Side-chain requirements for a minibinder against a Moritella ribosomal subunit interface protein

An exposed β-sheet face poses a chemical problem for a binder: acidic, basic and neutral polar side chains lie among a few nonpolar ones, and each polar group that is covered needs compensation for the water it loses. The site studied here, on the ribosomal subunit interface protein of an unclassified Moritella, was such a surface.

The target sequence, possibly one domain of the protein, was: MKIQINTDKNISGQDELTQSVEDVLRSDLSRFSEQITRIEVHLSDENSSAKSGAADKRCLLEVRLAGERPIAINEHAETIWEAVTDASQQMVNLLETELAKHSKW

The starting 93-residue minibinder was: GLREQRRLLEEAKRLMRETFEGRERERAEELAEELDSLTINAAMNAKAFLYEHFFRAQRDGDTRRAARVYRALDTVIRLQDVMLELEAEAAAQ

The two are predicted to dock like this:
């Protein structure tokens, strides 16, 4: 299960941030590892230079599945960490629902 | 293989240039040019832009725009699939 994390140029790309995000995603998504081939994360700050506002950090989380179309979640929050954890939890919920449909057969 | 990758690259660039207007077109053009590098990072950046506009169109109930943006998005997804497949084949040598 490959995890790749890209940050927008408006976010300080810190090794600790990237490692923490990877750790959370592995913790939340590893039970789906037989179905997941690749996880991609794009982190951005949509209000870093132009204006102030709540919920201006963004996490795009894309999970690529073997033999199926990818599933993507786009979350906005006040902090990068909130956006990531919200996206990860929503992805878990979606994958649980999707796998339940296939397991009926 | 390499022929399918080239075909998808050219189609993705065309669709990105055709789908957006104004300032969005300028960003789409920049991302389309970056796709020429055929790197995973370029594909991820293009998808981040395309997903944002796709979800926005869906939220707005603009199904025709959502479908147009999705065609570009789907093409970049398929391009990246071929890129990853070719990378895996090369590593298996």
């Amino acid at each position: 299960m490959k995890i790749q994390i890209n940050t927008d140029k408006n976010i300080s790309g810190q090794d600790e941030l990237t490692q923490s995000v990877e750790d959370v995603l592995r913790s939340d998504l590893s039970r789906f590892s037989e179905q997941i081939t690749r996880i991609e994360v794009h982190l951005s700050d949509e209000n870093s230079s132009a204006k102030s506002g709540a919920a201006d950090k963004r996490c795009l989380l894309e999970v690529r599945l073997a033999g199926e179309r990818p599933i993507a979640i786009n979350e906005h929050a006040e902090t990068i960490w909130e956006a990531v954890t919200d996206a990860s939890q929503q992805m878990v919920n979606l994958l649980e629902t999707e796998l339940a449909k296939h397991s009926k057969w | 293989g390499l022929r399918e990758q080239r075909r998808l690259l050219e189609e993705a660039k065309r669709l990105m240039r055709e789908t957006f207007e104004g300032r969005e077109r300028e960003r789409a053009e920049e991302l389309a040019e970056e796709l020429d590098s055929l790197t995973i990072n370029a594909a991820m950046n293009a998808k981040a832009f395309l997903y944002e506009h796709f979800f926005r169109a869906q939220r707005d109930g603009d199904t025709r725009r959502a479908a147009r943006v999705y065609r570009a998005l789907d093409t970049v997804i398929r391009l990246q699939d071929v890129m990853l497949e070719l990378e895996a084949e090369a590593a298996a040598q």

All structures and binding outcomes here were predicted computationally, and none was measured experimentally.

Binder helix 3 initially crossed the target's strands from Gln4 and Asn6 to Ala72 and Asn74, while helix 4 met target Arg38, Glu40, Arg64, Arg69 and Pro70. Every mutation was made in the binder. Each mutant was built on and compared with the best design so far, termed the parent, and its mutations were carried forward only if it improved on that parent.

1. For F55L with Q80L, predicted binding went down sharply. In the parent, Phe55 on helix 3 lay against target Ala72 and Asn74, and Gln80 on helix 4 hydrogen-bonded to target Glu40. The mutant could not be placed reliably on the target. Leucine offers neither an aromatic face nor a side-chain hydrogen bond, so either mutation could have been responsible.

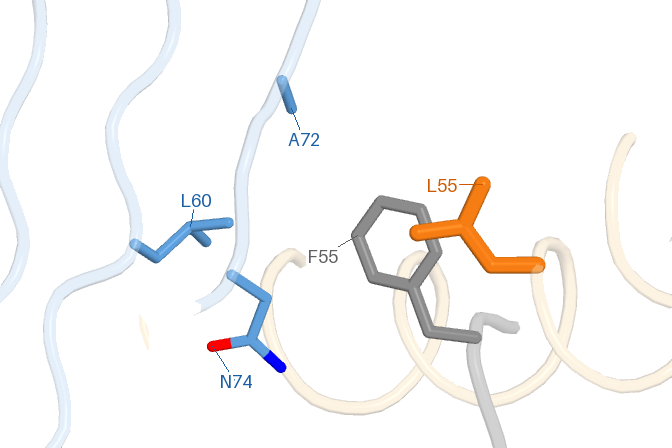
F55L beside target Leu60, Ala72 and Asn74, with the old side chain in gray, the new in orange and target residues in blue. In every panel, a dashed line is a polar contact in that particular model; only those that persist from model to model count as bonds in the text.

2. The result of R78E was essentially unaffected binding in the prediction. Binder Arg78 on helix 4 had been near the similarly charged target Arg69, whereas glutamate found no lasting partner. The apparent repulsion probably cost little.

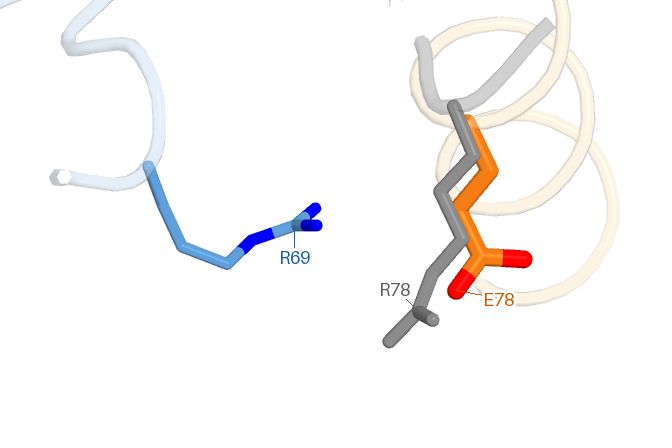
R78E beside target Arg69.

3. With E52K and I77T on the binder, modelled affinity decreased relative to the parent. Glu52 on helix 3 had formed a salt bridge with target Arg58, near target Glu46; lysine only grazed both. On helix 4, threonine gave up most of the packing of Ile77 against target Pro70. Charge reversal and reduced nonpolar contact were both plausible causes.

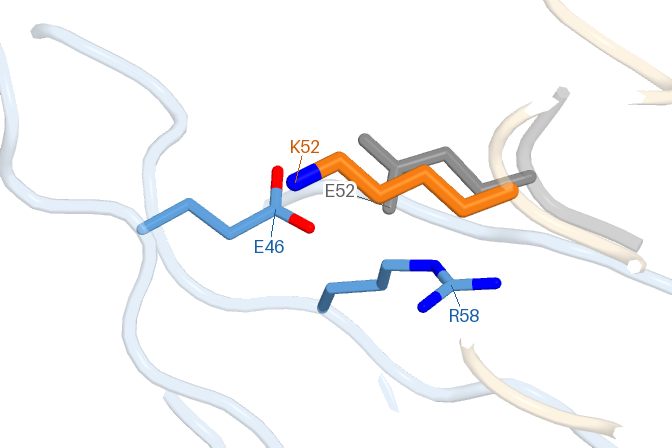
E52K beside target Glu46 and Arg58.

4. After E52W, computed binding held roughly steady versus the parent. Tryptophan rested against target Arg58 and His76, while the salt bridge and the backbone hydrogen bond of binder Ala48 to target Arg58 disappeared. Either the new packing compensated or those bonds contributed little.

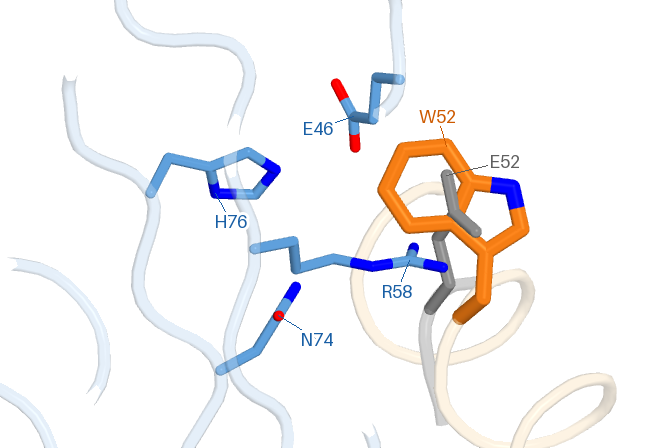
E52W beside target Glu46, Arg58, Asn74 and His76.

5. There was reason to expect that N45Q with Q80I made binding much weaker. Binder Asn45 on helix 3 had only brushed target Asn6 and His42, whereas binder Gln80 had bonded to target Glu40. No dependable binding mode emerged. This second nonpolar replacement of Gln80 suggested that the target carboxylate needed a polar partner, although neither mutant isolated that position.

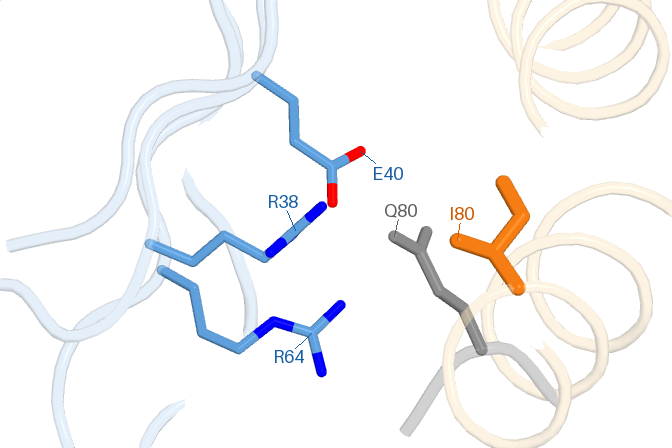
Q80I beside target Arg38, Glu40 and Arg64.

6. For M44I, predicted binding went up, and the mutant became the parent. Isoleucine on helix 3 covered the same target residues as methionine: Gln4, Asn6 and Glu40. Binder Asn41 exchanged its hydrogen bond to target Asn6 for a backbone one and also bonded to target Gln4, while binder Glu52 gained a hydrogen bond to target His76. The less flexible, branched side chain may have seated the helix more favorably.

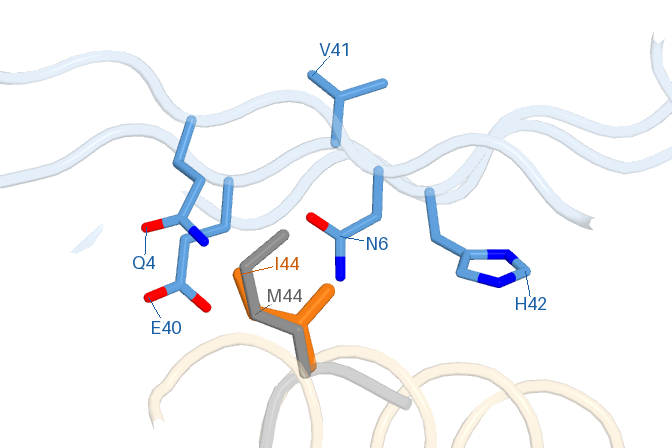
M44I beside target Gln4, Asn6, Glu40, Val41 and His42.

7. The result of A48I was far poorer predicted binding. Ala48 on helix 3 had fitted against target His42, with a backbone hydrogen bond to target Arg58. Isoleucine kept only the histidine contact, and binder Asn41 and Ile44 lost interactions around target Gln4 and Asn6. The added bulk probably pushed the helix away from the sheet.

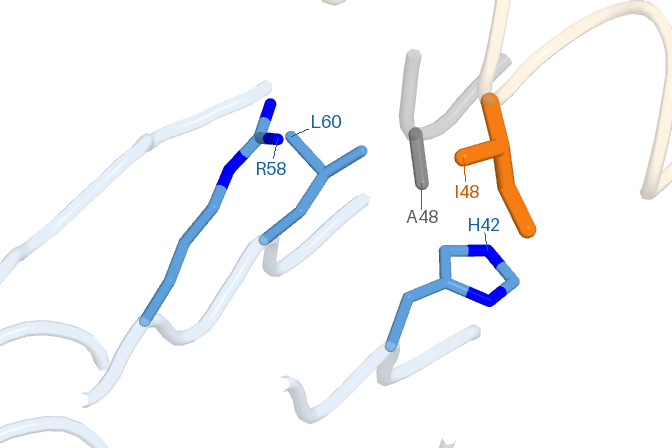
A48I beside target His42, Arg58 and Leu60.

8. With E52V on the binder, modelled affinity approximately matched the parent's. Valine still leaned on target Arg58 but lacked the salt bridge and the hydrogen bonds to target Asn74 and His76. Binder Ala48 again lost its backbone bond. As with tryptophan, this polar network appeared dispensable.

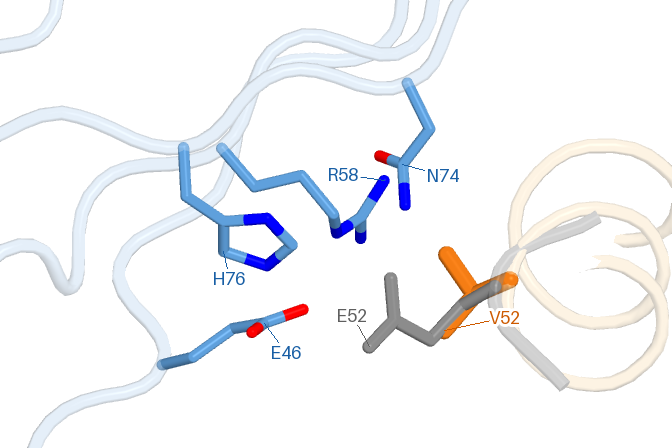
E52V beside target Glu46, Arg58, Asn74 and His76.

9. After I44F with A48S, computed binding deteriorated greatly versus the parent. Binder Phe44 left target Gln4 and reached Val41 and His42, while binder Ser48 added hydrogen bonds to target His42 and Arg58. Binder Asn41 reverted to its starting bond, and binder Asn45 lost the hydrogen bond to target Asn6 that it made in the parent. Either larger side chain might have shifted the helix, at a cost that the new contacts did not repay.

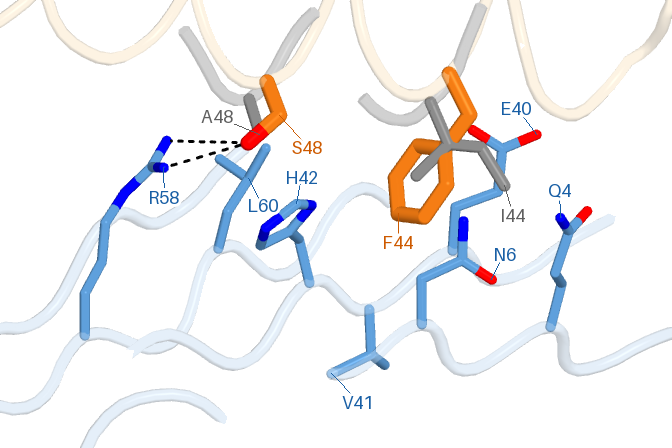
I44F and A48S beside target Gln4, Asn6, Glu40, Val41, His42 and Arg58.

10. There was reason to expect that F55P with I77L made binding much weaker. Proline lost the contacts of binder Phe55 with target Ala72 and Asn74, and binder Leu77 scarcely reached target Pro70. Binder Tyr51 also ceased to pack against target Glu62. Reduced packing on both helices, perhaps with backbone distortion from proline, offered a likely explanation.

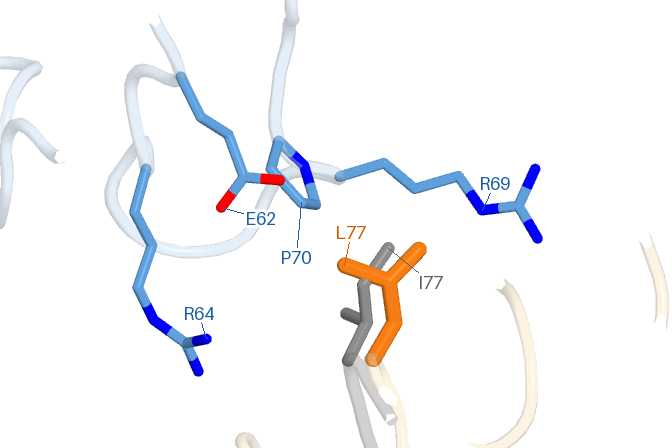
I77L beside target Glu62, Arg64, Arg69 and Pro70.

11. For I40T with A48V, predicted binding went down. Binder position 40, on helix 3, made only marginal contact before and after. Binder Val48 met target His42 and Leu60 but lost the backbone bond to target Arg58, and the hydrogen bonds of binder Asn41 and Asn45 were again disturbed. This was consistent with crowding at position 48, although threonine may have contributed.

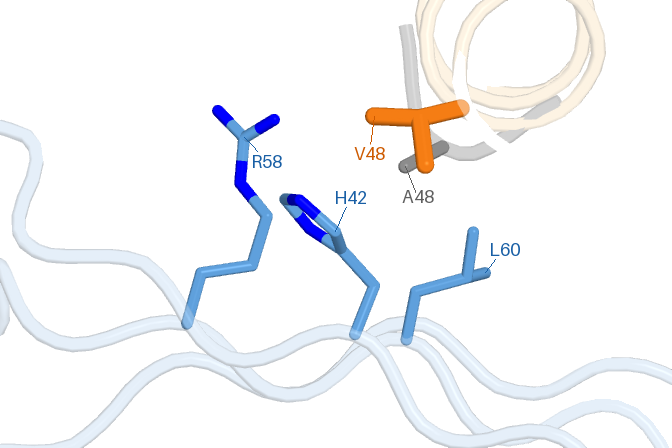
A48V beside target His42, Arg58 and Leu60.

12. The result of Y51R was far poorer predicted binding. Tyr51 on helix 3 had lain across target Leu60, Glu62 and Ala72 while hydrogen-bonding to that glutamate. Arginine could in principle pair with the carboxylate, yet the mutant had no well-defined placement. Charge complementarity apparently could not replace a ring covering this partly nonpolar patch.

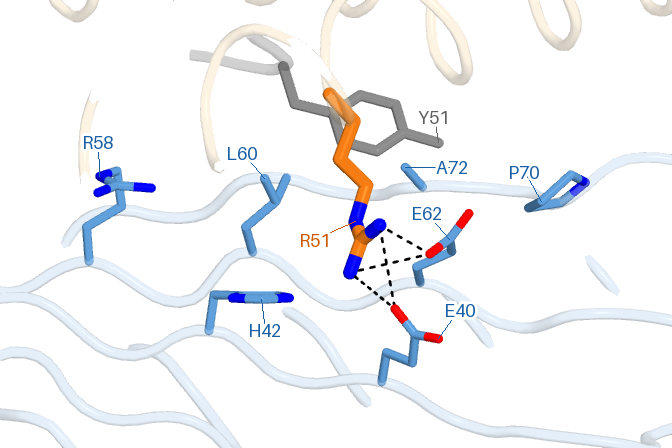
Y51R beside target His42, Arg58, Leu60, Glu62 and Ala72.

13. With E52V and Q80R on the binder, modelled affinity decreased steeply relative to the parent. Valine behaved as it had in mutant 8, where it was neutral, which implicated Q80R. Binder Arg80 replaced a hydrogen bond with salt bridges to target Glu40 and Glu62, but also approached target Arg64. Repulsion, bulk or competition with binder Lys47, already paired with both glutamates, may have outweighed the gain.

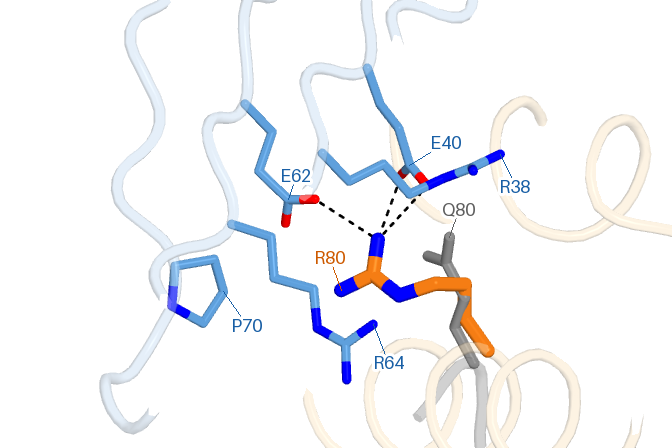
Q80R beside target Arg38, Glu40, Glu62 and Arg64.

14. After A48L with Y51F, computed binding deteriorated severely versus the parent. No credible arrangement of the complex was obtained. Leucine added bulk where alanine had met target His42, and phenylalanine lacked the hydroxyl for bonding to target Glu62. Given A48I, crowding alone might have sufficed, so the value of the hydroxyl remained unresolved.

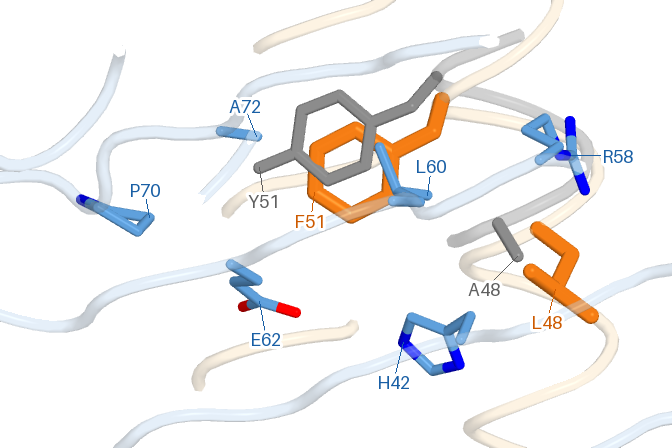
Y51F and A48L beside target His42, Arg58, Leu60, Glu62 and Ala72.

15. There was reason to expect that I40K with N45H made binding much weaker. Binder Lys40 remained peripheral, skimming target Gln4, while binder His45 lost the hydrogen bond to target Asn6 and found no stable substitute. Binder Asn41 and Glu52 also lost hydrogen bonds. Disruption around target Asn6, or a new positive charge near target Arg38, could have accounted for the decline.

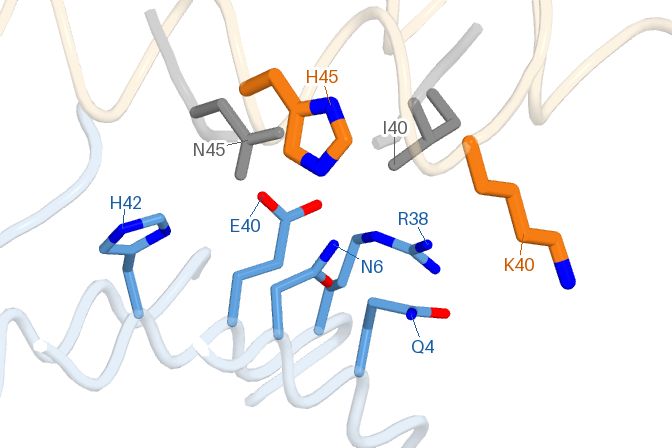
I40K and N45H beside target Gln4, Asn6, Arg38, Glu40 and His42.

16. For N45I with E52R, predicted binding went down. Binder Ile45 touched target Asn6 without hydrogen-bonding to it, and binder Arg52 put a positive charge against target Arg58 in place of the salt bridge. The backbone bonds of binder Asn41 and Ala48 were lost. Both an unsatisfied amide and charge repulsion were possible causes.

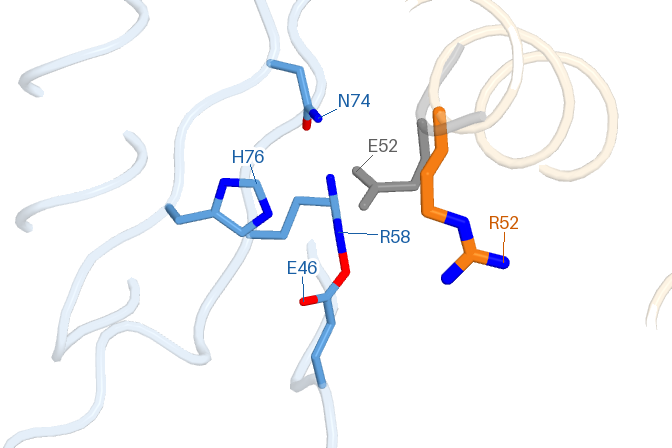
E52R beside target Glu46, Arg58, Asn74 and His76.

17. The result of D81V was poorer predicted binding. Asp81 on helix 4 had formed a salt bridge with target Arg64, which valine hardly contacted. Although binder Lys47 no longer lay close to that arginine, any relief of repulsion was insufficient. This salt bridge, unlike that of binder Glu52, appeared to matter.

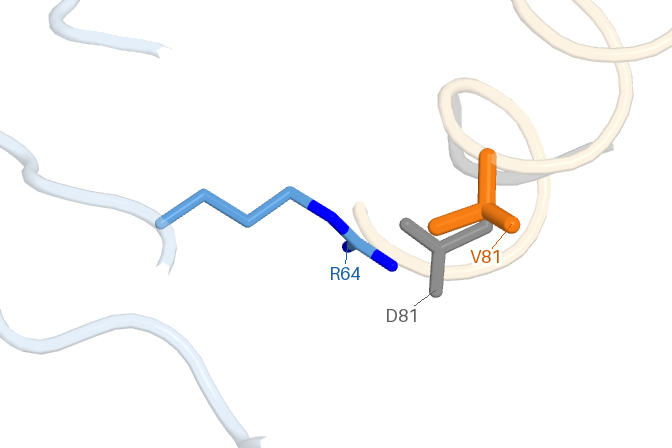
D81V beside target Arg64.

18. After N41S with E52P, computed binding improved over the parent, and both mutations were kept. Binder Ser41 on helix 3 gave up the bond to target Gln4, retained the backbone bond to target Asn6 and gained a further hydrogen bond to that residue. Binder Pro52 abandoned the glutamate's polar network and only skirted target Arg58 and Asn74. A closer fit of serine seemed plausible, but proline might also have reshaped the helix, and neither mutation was tested alone.

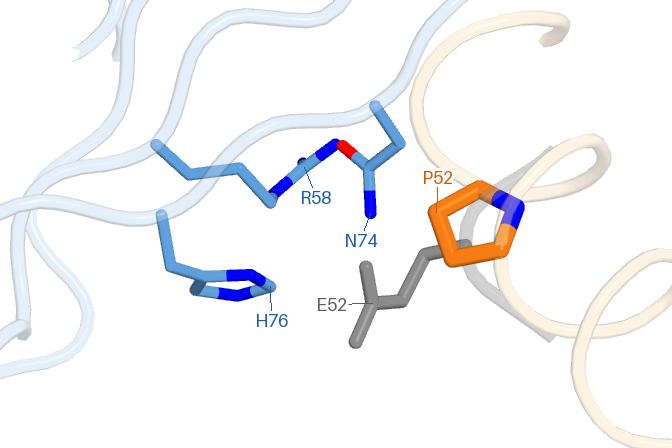
E52P beside target Arg58, Asn74 and His76.

The best design overall was mutant 18, which carried N41S, M44I and E52P. It was predicted to bind better than the starting design, and its interface was modelled with confidence.

Its sequence was: GLREQRRLLEEAKRLMRETFEGRERERAEELAEELDSLTISAAINAKAFLYPHFFRAQRDGDTRRAARVYRALDTVIRLQDVMLELEAEAAAQ

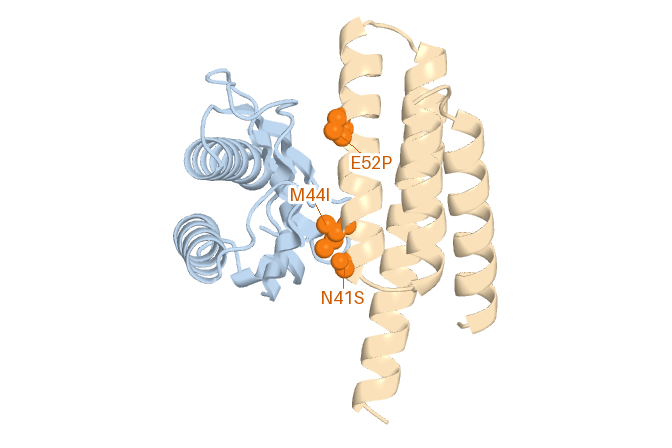
The whole final complex, with the target in pale blue, the binder in pale orange and side chains differing from the start as orange spheres.

On binder helix 3, the predictions favored compact side chains: isoleucine at 44 over target Gln4, Asn6 and Glu40, alanine at 48 against target His42, and, less certainly, the small polar Ser41 and Asn45 bonding to target Asn6. They also favored tyrosine at 51 across target Leu60, Glu62 and Ala72. Paired mutations suggested retaining binder Phe55 against target Ala72 and Asn74, and binder Ile77 against target Pro70. On helix 4, the preferred polar partners were neutral Gln80 for target Glu40 and acidic Asp81 for target Arg64. Binder Lys47, Tyr70 and Leu84 also contacted the target but were never varied.

Binder position 78 tolerated charge reversal, and position 52 accepted diverse uncharged residues, although both mutants with a positive charge there, each carrying a second mutation, fared worse. Above all, the predictions favored designs that avoided bulk at 48, arginine at 51 or 80, and loss of the acid at 81.